Mutations in a minibinder against ribosomal RNA large subunit methyltransferase H

The target, ribosomal RNA large subunit methyltransferase H from an Acidobacteriota bacterium, had the sequence: MKIVLLWVGKTKNSNLLSLLHRYEERIGHFCELLQKEVKAAEEVETDRVVAKEGERLLAKIQPDDYVVALDALGESLTSEELGALIADKKNHSLKNLVFVVGGHWGLSMSVKTRANKLLSLSRMTLSHEMTRLILVEQIYRAFTWIHHIPYHK

The starting design, a 63-residue minibinder with two helices, was: RDDDDDELEVLSEFLRRERENAERFASRMAGASDPERERIEREYQRDVQAFLQALAEFFEEEQ

Predicted structure:
């Protein structure tokens, strides 16, 4: 199984990028990890930006991918529940587990409809870059829980 | 203690504290009127910005 991190635009903050790389390297010890990005849309109108970015995201998703879209209104999972999800998909020989993060204005309805699960990382609204950081940390924590490795010292 | 483990422990503590703060804000939000929700949300966004700044300063000090 591969984990695919798919999101809109580059991480511009160099410190956040460094943090993402560190967590991604640690996740890579447990599972093949790919990061993919699509270009941010340059339209002025928000709804056109969201729709265009959604089309770009969907173009990177295969029909048999299991898609978890990050959405504040999605289901909240504990670290143990996220770990159980990852372990279940790995044990059932899923090819790609895809986590999708929208751009500045969020995800289109078409991406949310394609998703197999909508996941909320916080009951509070998160920026897209903060969502990326929390996502990779939570995936890493899920793997440490799966493999019984101390993480939360 | 390994060098990478020390740094990851600091990052883990920053993230744990921030997620605990987010839960505290969420609990306040759940019991709030509409005007209070706007204020609580603005306070949370300021907390997130302060958190990101603290991380940036940590990495600058480590170099």
């Amino acid at each position: 199984m591969k984990i695919v991190l798919l999101w809109v635009g580059k991480t511009k903050n160099s410190n956040l990028l460094s943090l993402l790389h560190r967590y991604e390297e640690r996740i890579g010890h447990f599972c093949e990890l790919l990061q993919k990005e699509v270009k941010a849309a340059e339209e002025v109108e928000t709804d056109r930006v969201v729709a265009k970015e959604g089309e770009r995201l969907l173009a990177k998703i295969q029909p048999d991918d299991y898609v978890v879209a990050l959405d504040a209104l999605g289901e909240s999972l504990t670290s143990e529940e996220l770990g159980a999800l990852i372990a279940d998909k790995k044990n059932h020989s899923l090819k790609n587990l895809v986590f999708v993060v929208g751009g500045h204005w969020g995800l289109s309805m078409s991406v949310k409809t394609r998703a197999n699960k909508l996941l909320s990382l916080s009951r509070m609204t998160l920026s897209h870059e903060m969502t990326r950081l929390i996502l990779v940390e939570q995936i890493y924590r899920a793997f440490t829980w799966i493999h019984h490795i101390p993480y939360h010292k | 203690r390994d060098d990478d483990d020390d740094e990851l422990e600091v990052l883990s503590e920053f993230l744990r504290r921030e997620r605990e703060n987010a839960e505290r804000f969420a609990s306040r939000m759940a019991g709030a009127s509409d005007p209070e929700r706007e204020r609580i949300e603005r306070e949370y966004q300021r907390d997130v910005q302060a958190f990101l700044q603290a991380l940036a300063e940590f990495f600058e000090e480590e170099q």

The site comprised the target's helical residues 14 to 26 and 130 to 141, the loop from L121 to L126, and Y151. Its hydrophobic side chains, including L19, Y23, M124, M130 and L133, were accompanied by arginines at 22, 26, 123 and 141. All structures and effects on binding described here are computed estimates, not measurements. Each mutant of the binder was compared with the parent sequence, the best design up to that point, initially the starting design.

E7->A + L15->I was predicted to diminish binding. In the parent, binder E7 formed a salt bridge with target R22, and L15 packed against target Y23, L133 and E137. Alanine cannot form that bridge, but the mutant could not be placed reliably on the target, leaving the role of each mutation unclear.

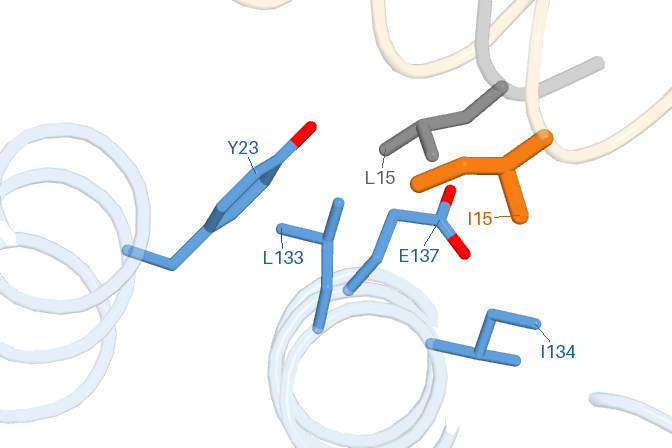
L15->I beside target Y23, L133, I134 and E137, with the old side chain in gray, the new one in orange and target residues in blue. Dashes in these pictures mark polar contacts in a single prediction; a bond that most other predictions lack is treated as absent in the text.

With S12->W + Y44->I, computed binding went down. Binder S12 had rested against target Y151, and Y44 against target M124. Tryptophan may have been too large, or isoleucine a poor substitute for a ring; no dependable model of the complex emerged to distinguish these possibilities.

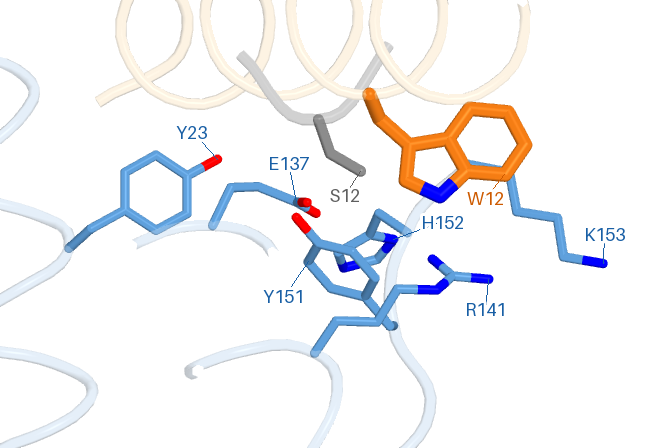
S12->W with target Y23, E137, R141 and Y151.

Predicted binding was reduced for L15->V + R19->Q. Both mutations shortened interface side chains, the leucine lying on target L133 and its neighbours, the arginine on target I134 and Q138. Lost packing was a plausible cause, although the mutant's position was unresolved.

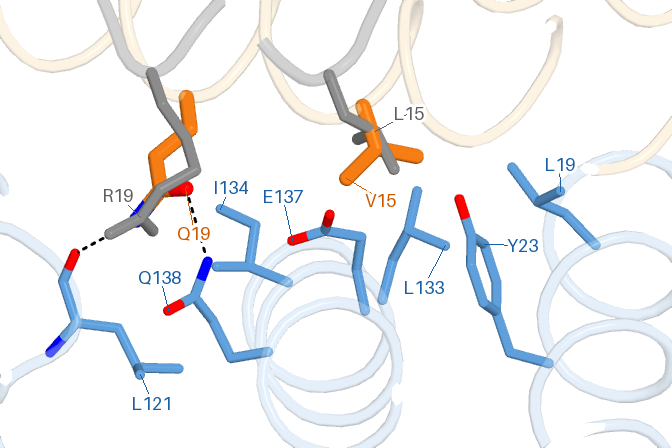
L15->V + R19->Q with target Y23, L133, I134 and Q138.

L11->V + E23->K + L52->M also lowered computed binding and gave no reliable arrangement. The binder's leucines had contacted target L19 and L16, respectively. Its E23 had paired with target R123, so lysine may have turned attraction into repulsion.

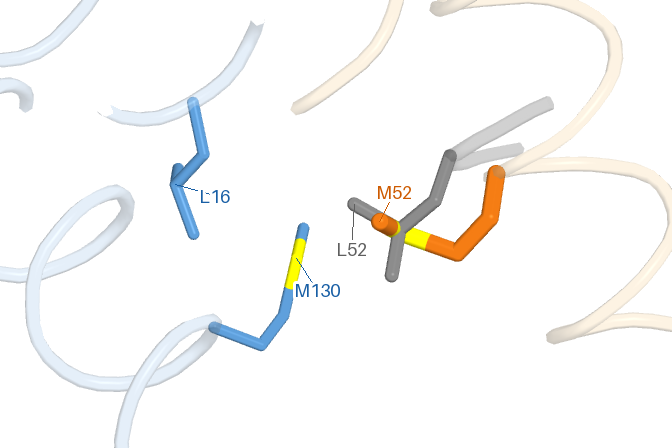
L52->M with target L16 and M130.

For E7->A + F14->I + R24->A, predicted binding was reduced, again without a well-defined complex. Binder F14 and R24 had made no consistent target contact. Suspicion fell on the loss of the bridge to target R22, now shared by two mutants, though never tested alone.

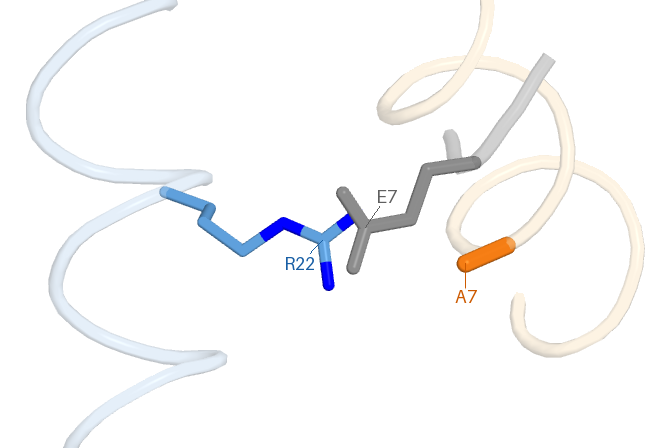
E7->A with target R22.

Y44->M + L55->F was predicted to diminish binding. Methionine replaced the ring on target M124, while phenylalanine enlarged a residue that had only grazed target L19 and L133. The binding geometry was uncertain, and the old contacts offered no clear explanation.

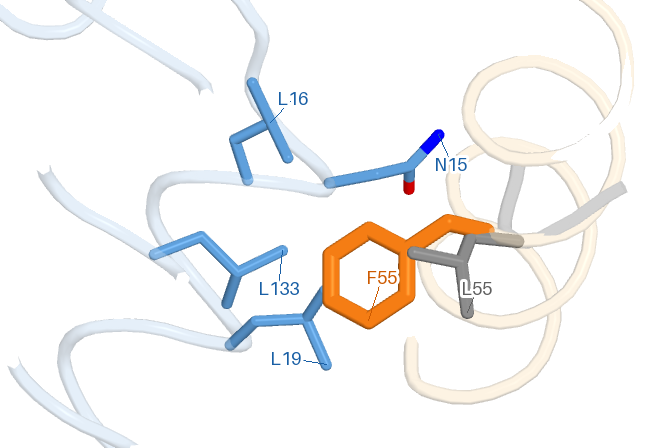
L55->F, overlaid on the parent's pose, with target N15, L16, L19 and L133.

Computed binding went down with L8->S + A26->T + S27->Q, and the mutant found no convincing placement. Binder L8 had covered target Y23, R26 and Y140, a surface that small, polar serine would presumably leave exposed. Binder A26 had sat against target R123 and M124, and S27 had brushed R123, so larger residues there might also have interfered.

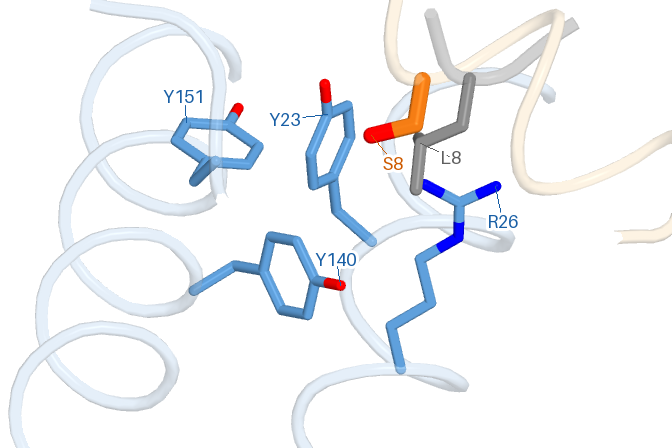
L8->S with target Y23, R26, Y140 and Y151.

Y44->F + F59->D was predicted to boost binding and became the parent sequence. Binder F44 retained the contact with target M124 and added L126, suggesting that a nonpolar ring suited this loop. D59 gave up the phenylalanine's packing on target N15 and L19 and made only light contacts, but brought a negative charge near target R22. Binder D2 and D4 gained salt bridges to target R26 and R22, respectively, while L8 lost contact with target Y140.

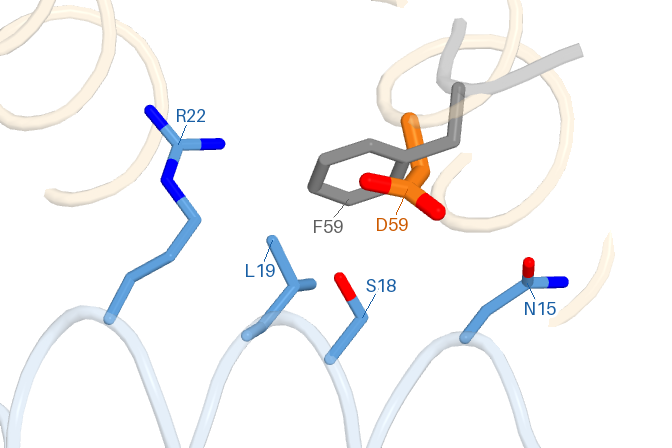
F59->D with target N15, S18, L19 and R22.

Predicted binding improved with E13->R + E18->F + I40->V, and all three mutations were carried forward. None of the replaced residues had steadily contacted the target. Binder F18 now packed against target L126, M130 and I134, whereas R13 only skimmed target H152 and K153, and V40 stayed out of the interface. The added hydrophobic coverage was the likeliest contribution, but it was not isolated. Hydrogen bonds also appeared from binder S27 to target R123 and from D59 to target S18.

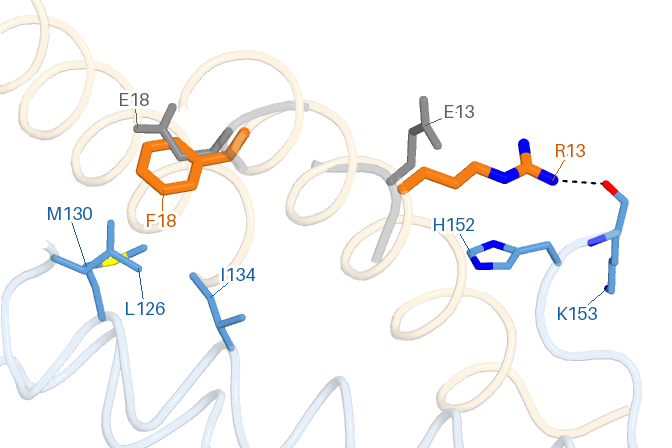
E18->F + E13->R with target L126, M130, I134, H152 and K153.

E9->H + L15->F + R19->M + F51->L left predicted binding essentially unchanged, so the parent was retained. Binder F15 added target Y23 and I134 to the leucine's contacts. However, M19 lost the arginine's hydrogen bonds to target Q138 and the L121 backbone, L51 largely withdrew from target M130, and H9 lost faint contacts with the target's C-terminus. Gains and losses may have cancelled.

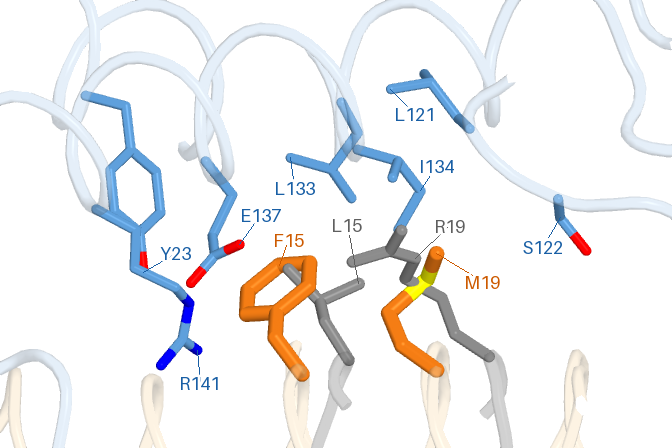
L15->F + R19->M with target Y23, L121, L133, I134 and E137.

L8->I + S12->P + D59->E was predicted to diminish binding severely, and no trustworthy complex was obtained. Binder S12 had hydrogen-bonded to target E137 and Y151. Proline lacks that hydroxyl and tends to disrupt helices, making it a strong suspect. The other mutations could have disturbed binder L8's packing on target R22, Y23 and R26, or D59's bond to target S18.

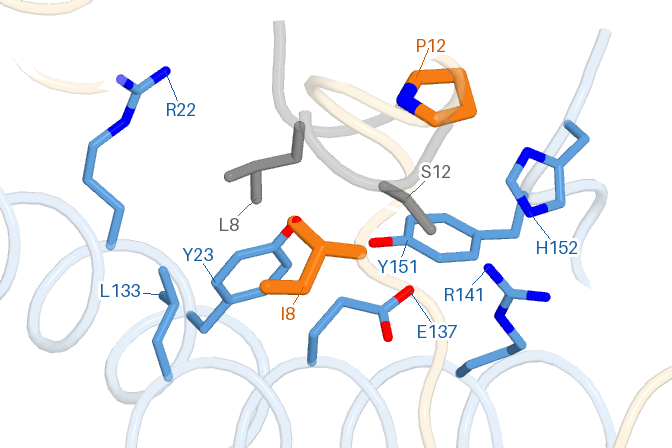
L8->I + S12->P, overlaid on the parent's pose, with target R22, Y23, E137 and Y151.

With D5->E + L15->I + N21->K + E62->T, computed binding went up substantially, giving a new parent sequence. Binder I15 contacted target Y23 and I134 as well as L133 and E137, and T62 hydrogen-bonded to target R22, which the glutamate had scarcely reached. E5 lost the aspartate's bridge to target R26, and K21 made no steady contact. The second helix appeared better seated, with V48 on target M130, L55 on target L133 and D59 bonded to target N15, although binder F18 left target I134. L15->I had also been in the first mutant, so its earlier setback probably reflected the accompanying E7->A or the different parent.

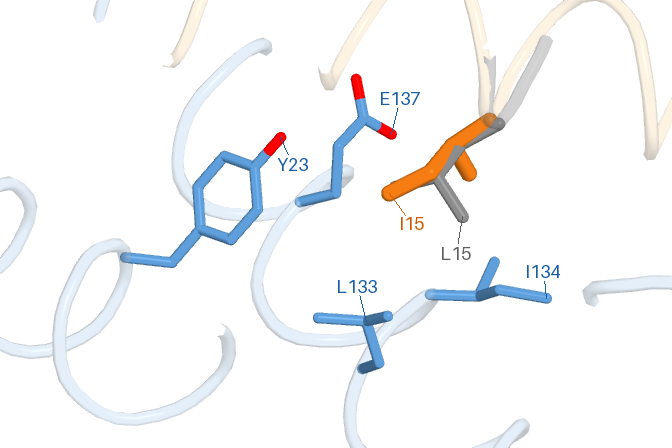
L15->I with target Y23, L133, I134 and E137.

Predicted binding was sharply reduced for L8->F + A56->L + D59->R. Binder D59 had by now acquired a salt bridge to target R22 alongside hydrogen bonds to target N15 and S18. Arginine kept only the S18 bond and placed a like charge beside R22, a plausible source of the decline. Binder F8 and L56 preserved their predecessors' packing partners, but the backbone bond between position 8 and target Y23 disappeared, as did binder S12's bond to target E137.

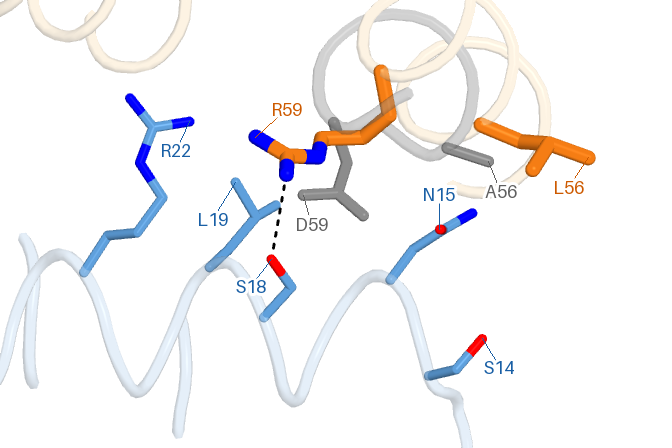
D59->R + A56->L with target N15, S18, L19 and R22.

R1->M + V48->N made little difference to computed binding and was not adopted. Binder position 1 had no steady contact in either form. N48 lost the valine's contact with target M130, while binder L55 gained one, perhaps compensating.

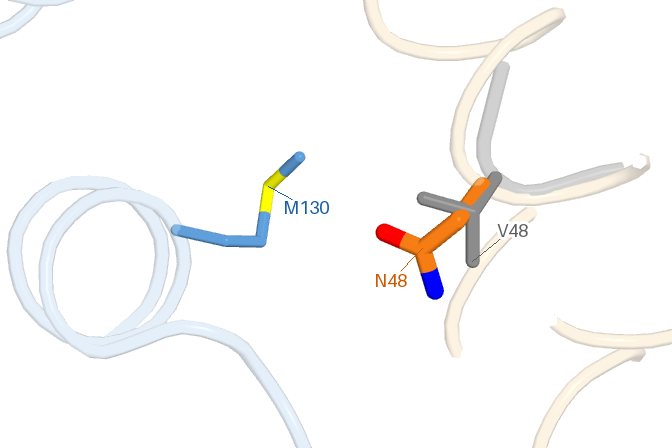
V48->N with target M130.

Computed binding went down steeply with D6->G + L11->I + R16->Y. Glycine removed a salt bridge to target R26 and probably loosened the start of the helix. Binder I11 still touched target L19 and Y23, but I15 lost target Y23, and L55 and A56 lost target L133 and N15, respectively. Y16 removed a positive charge near target R141 without forming any steady contact; any benefit was evidently outweighed.

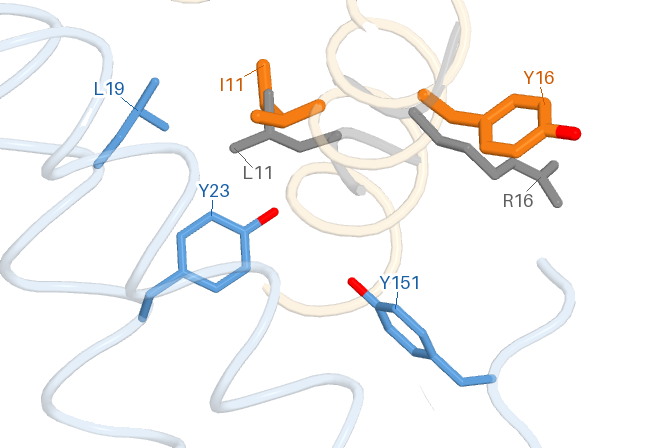
L11->I + R16->Y with target L19, Y23 and Y151.

F18->L + F58->M + T62->F was predicted to diminish binding. Binder L18 lost target L126 and kept only a slight contact with M130, while M58 no longer packed on target L19. F62 reached target L19 and R22 and made a backbone hydrogen bond to the latter, apparently too little to offset the two lost rings.

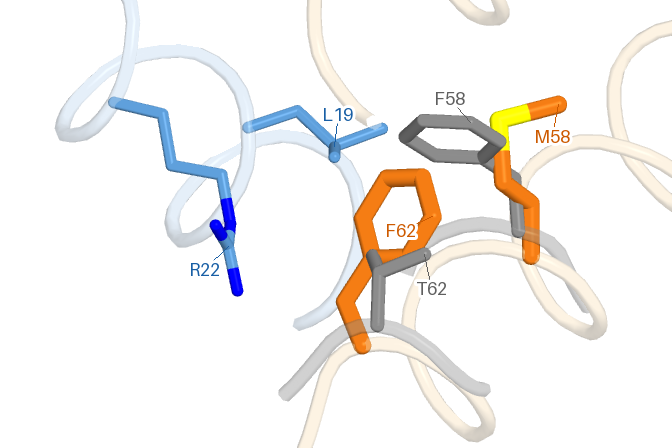
T62->F + F58->M with target L19 and R22.

The best design overall carried D5->E + E13->R + L15->I + E18->F + N21->K + I40->V + Y44->F + F59->D + E62->T. It had a confidently modelled interface and much better predicted binding than the starting design, and its sequence was: RDDDEDELEVLSRFIRRFREKAERFASRMAGASDPERERVEREFQRDVQAFLQALAEFDEETQ

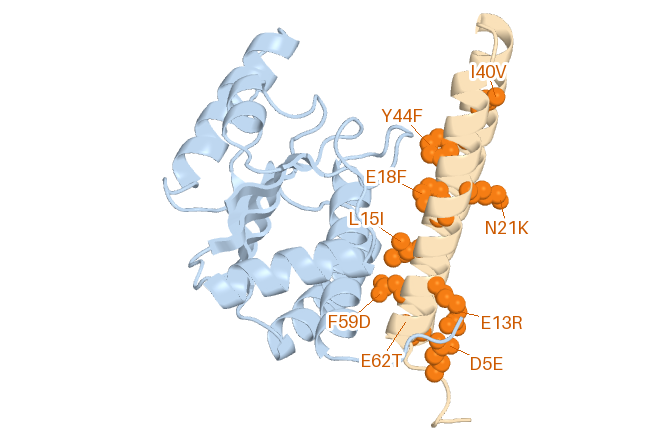
The final complex, with the target in pale blue, the binder in pale orange and side chains that differ from the start as orange spheres.

The predictions favored broad hydrophobic coverage of this target, with the caveat that every mutant combined several mutations. Binder L8, L11 and I15 surrounded target Y23, with I15 extending to L133 and I134. Aromatic rings at binder positions 18, 25, 44 and 51 covered target M124, L126 and M130, while L55 and F58 covered target L19. The favored polar partners were a small hydroxyl residue at binder position 12 for target E137, arginine at 19 for target Q138 and the L121 backbone, and threonine at 62 for target R22. Acidic residues at binder positions 6, 23 and 59 complemented target R26, R123 and R22, respectively. The predictions argued against combinations that removed these acids or binder E7, put positive charge beside the target's arginines, placed proline or tryptophan at position 12, or replaced the rings at 18, 44 and 58 with nonaromatic side chains.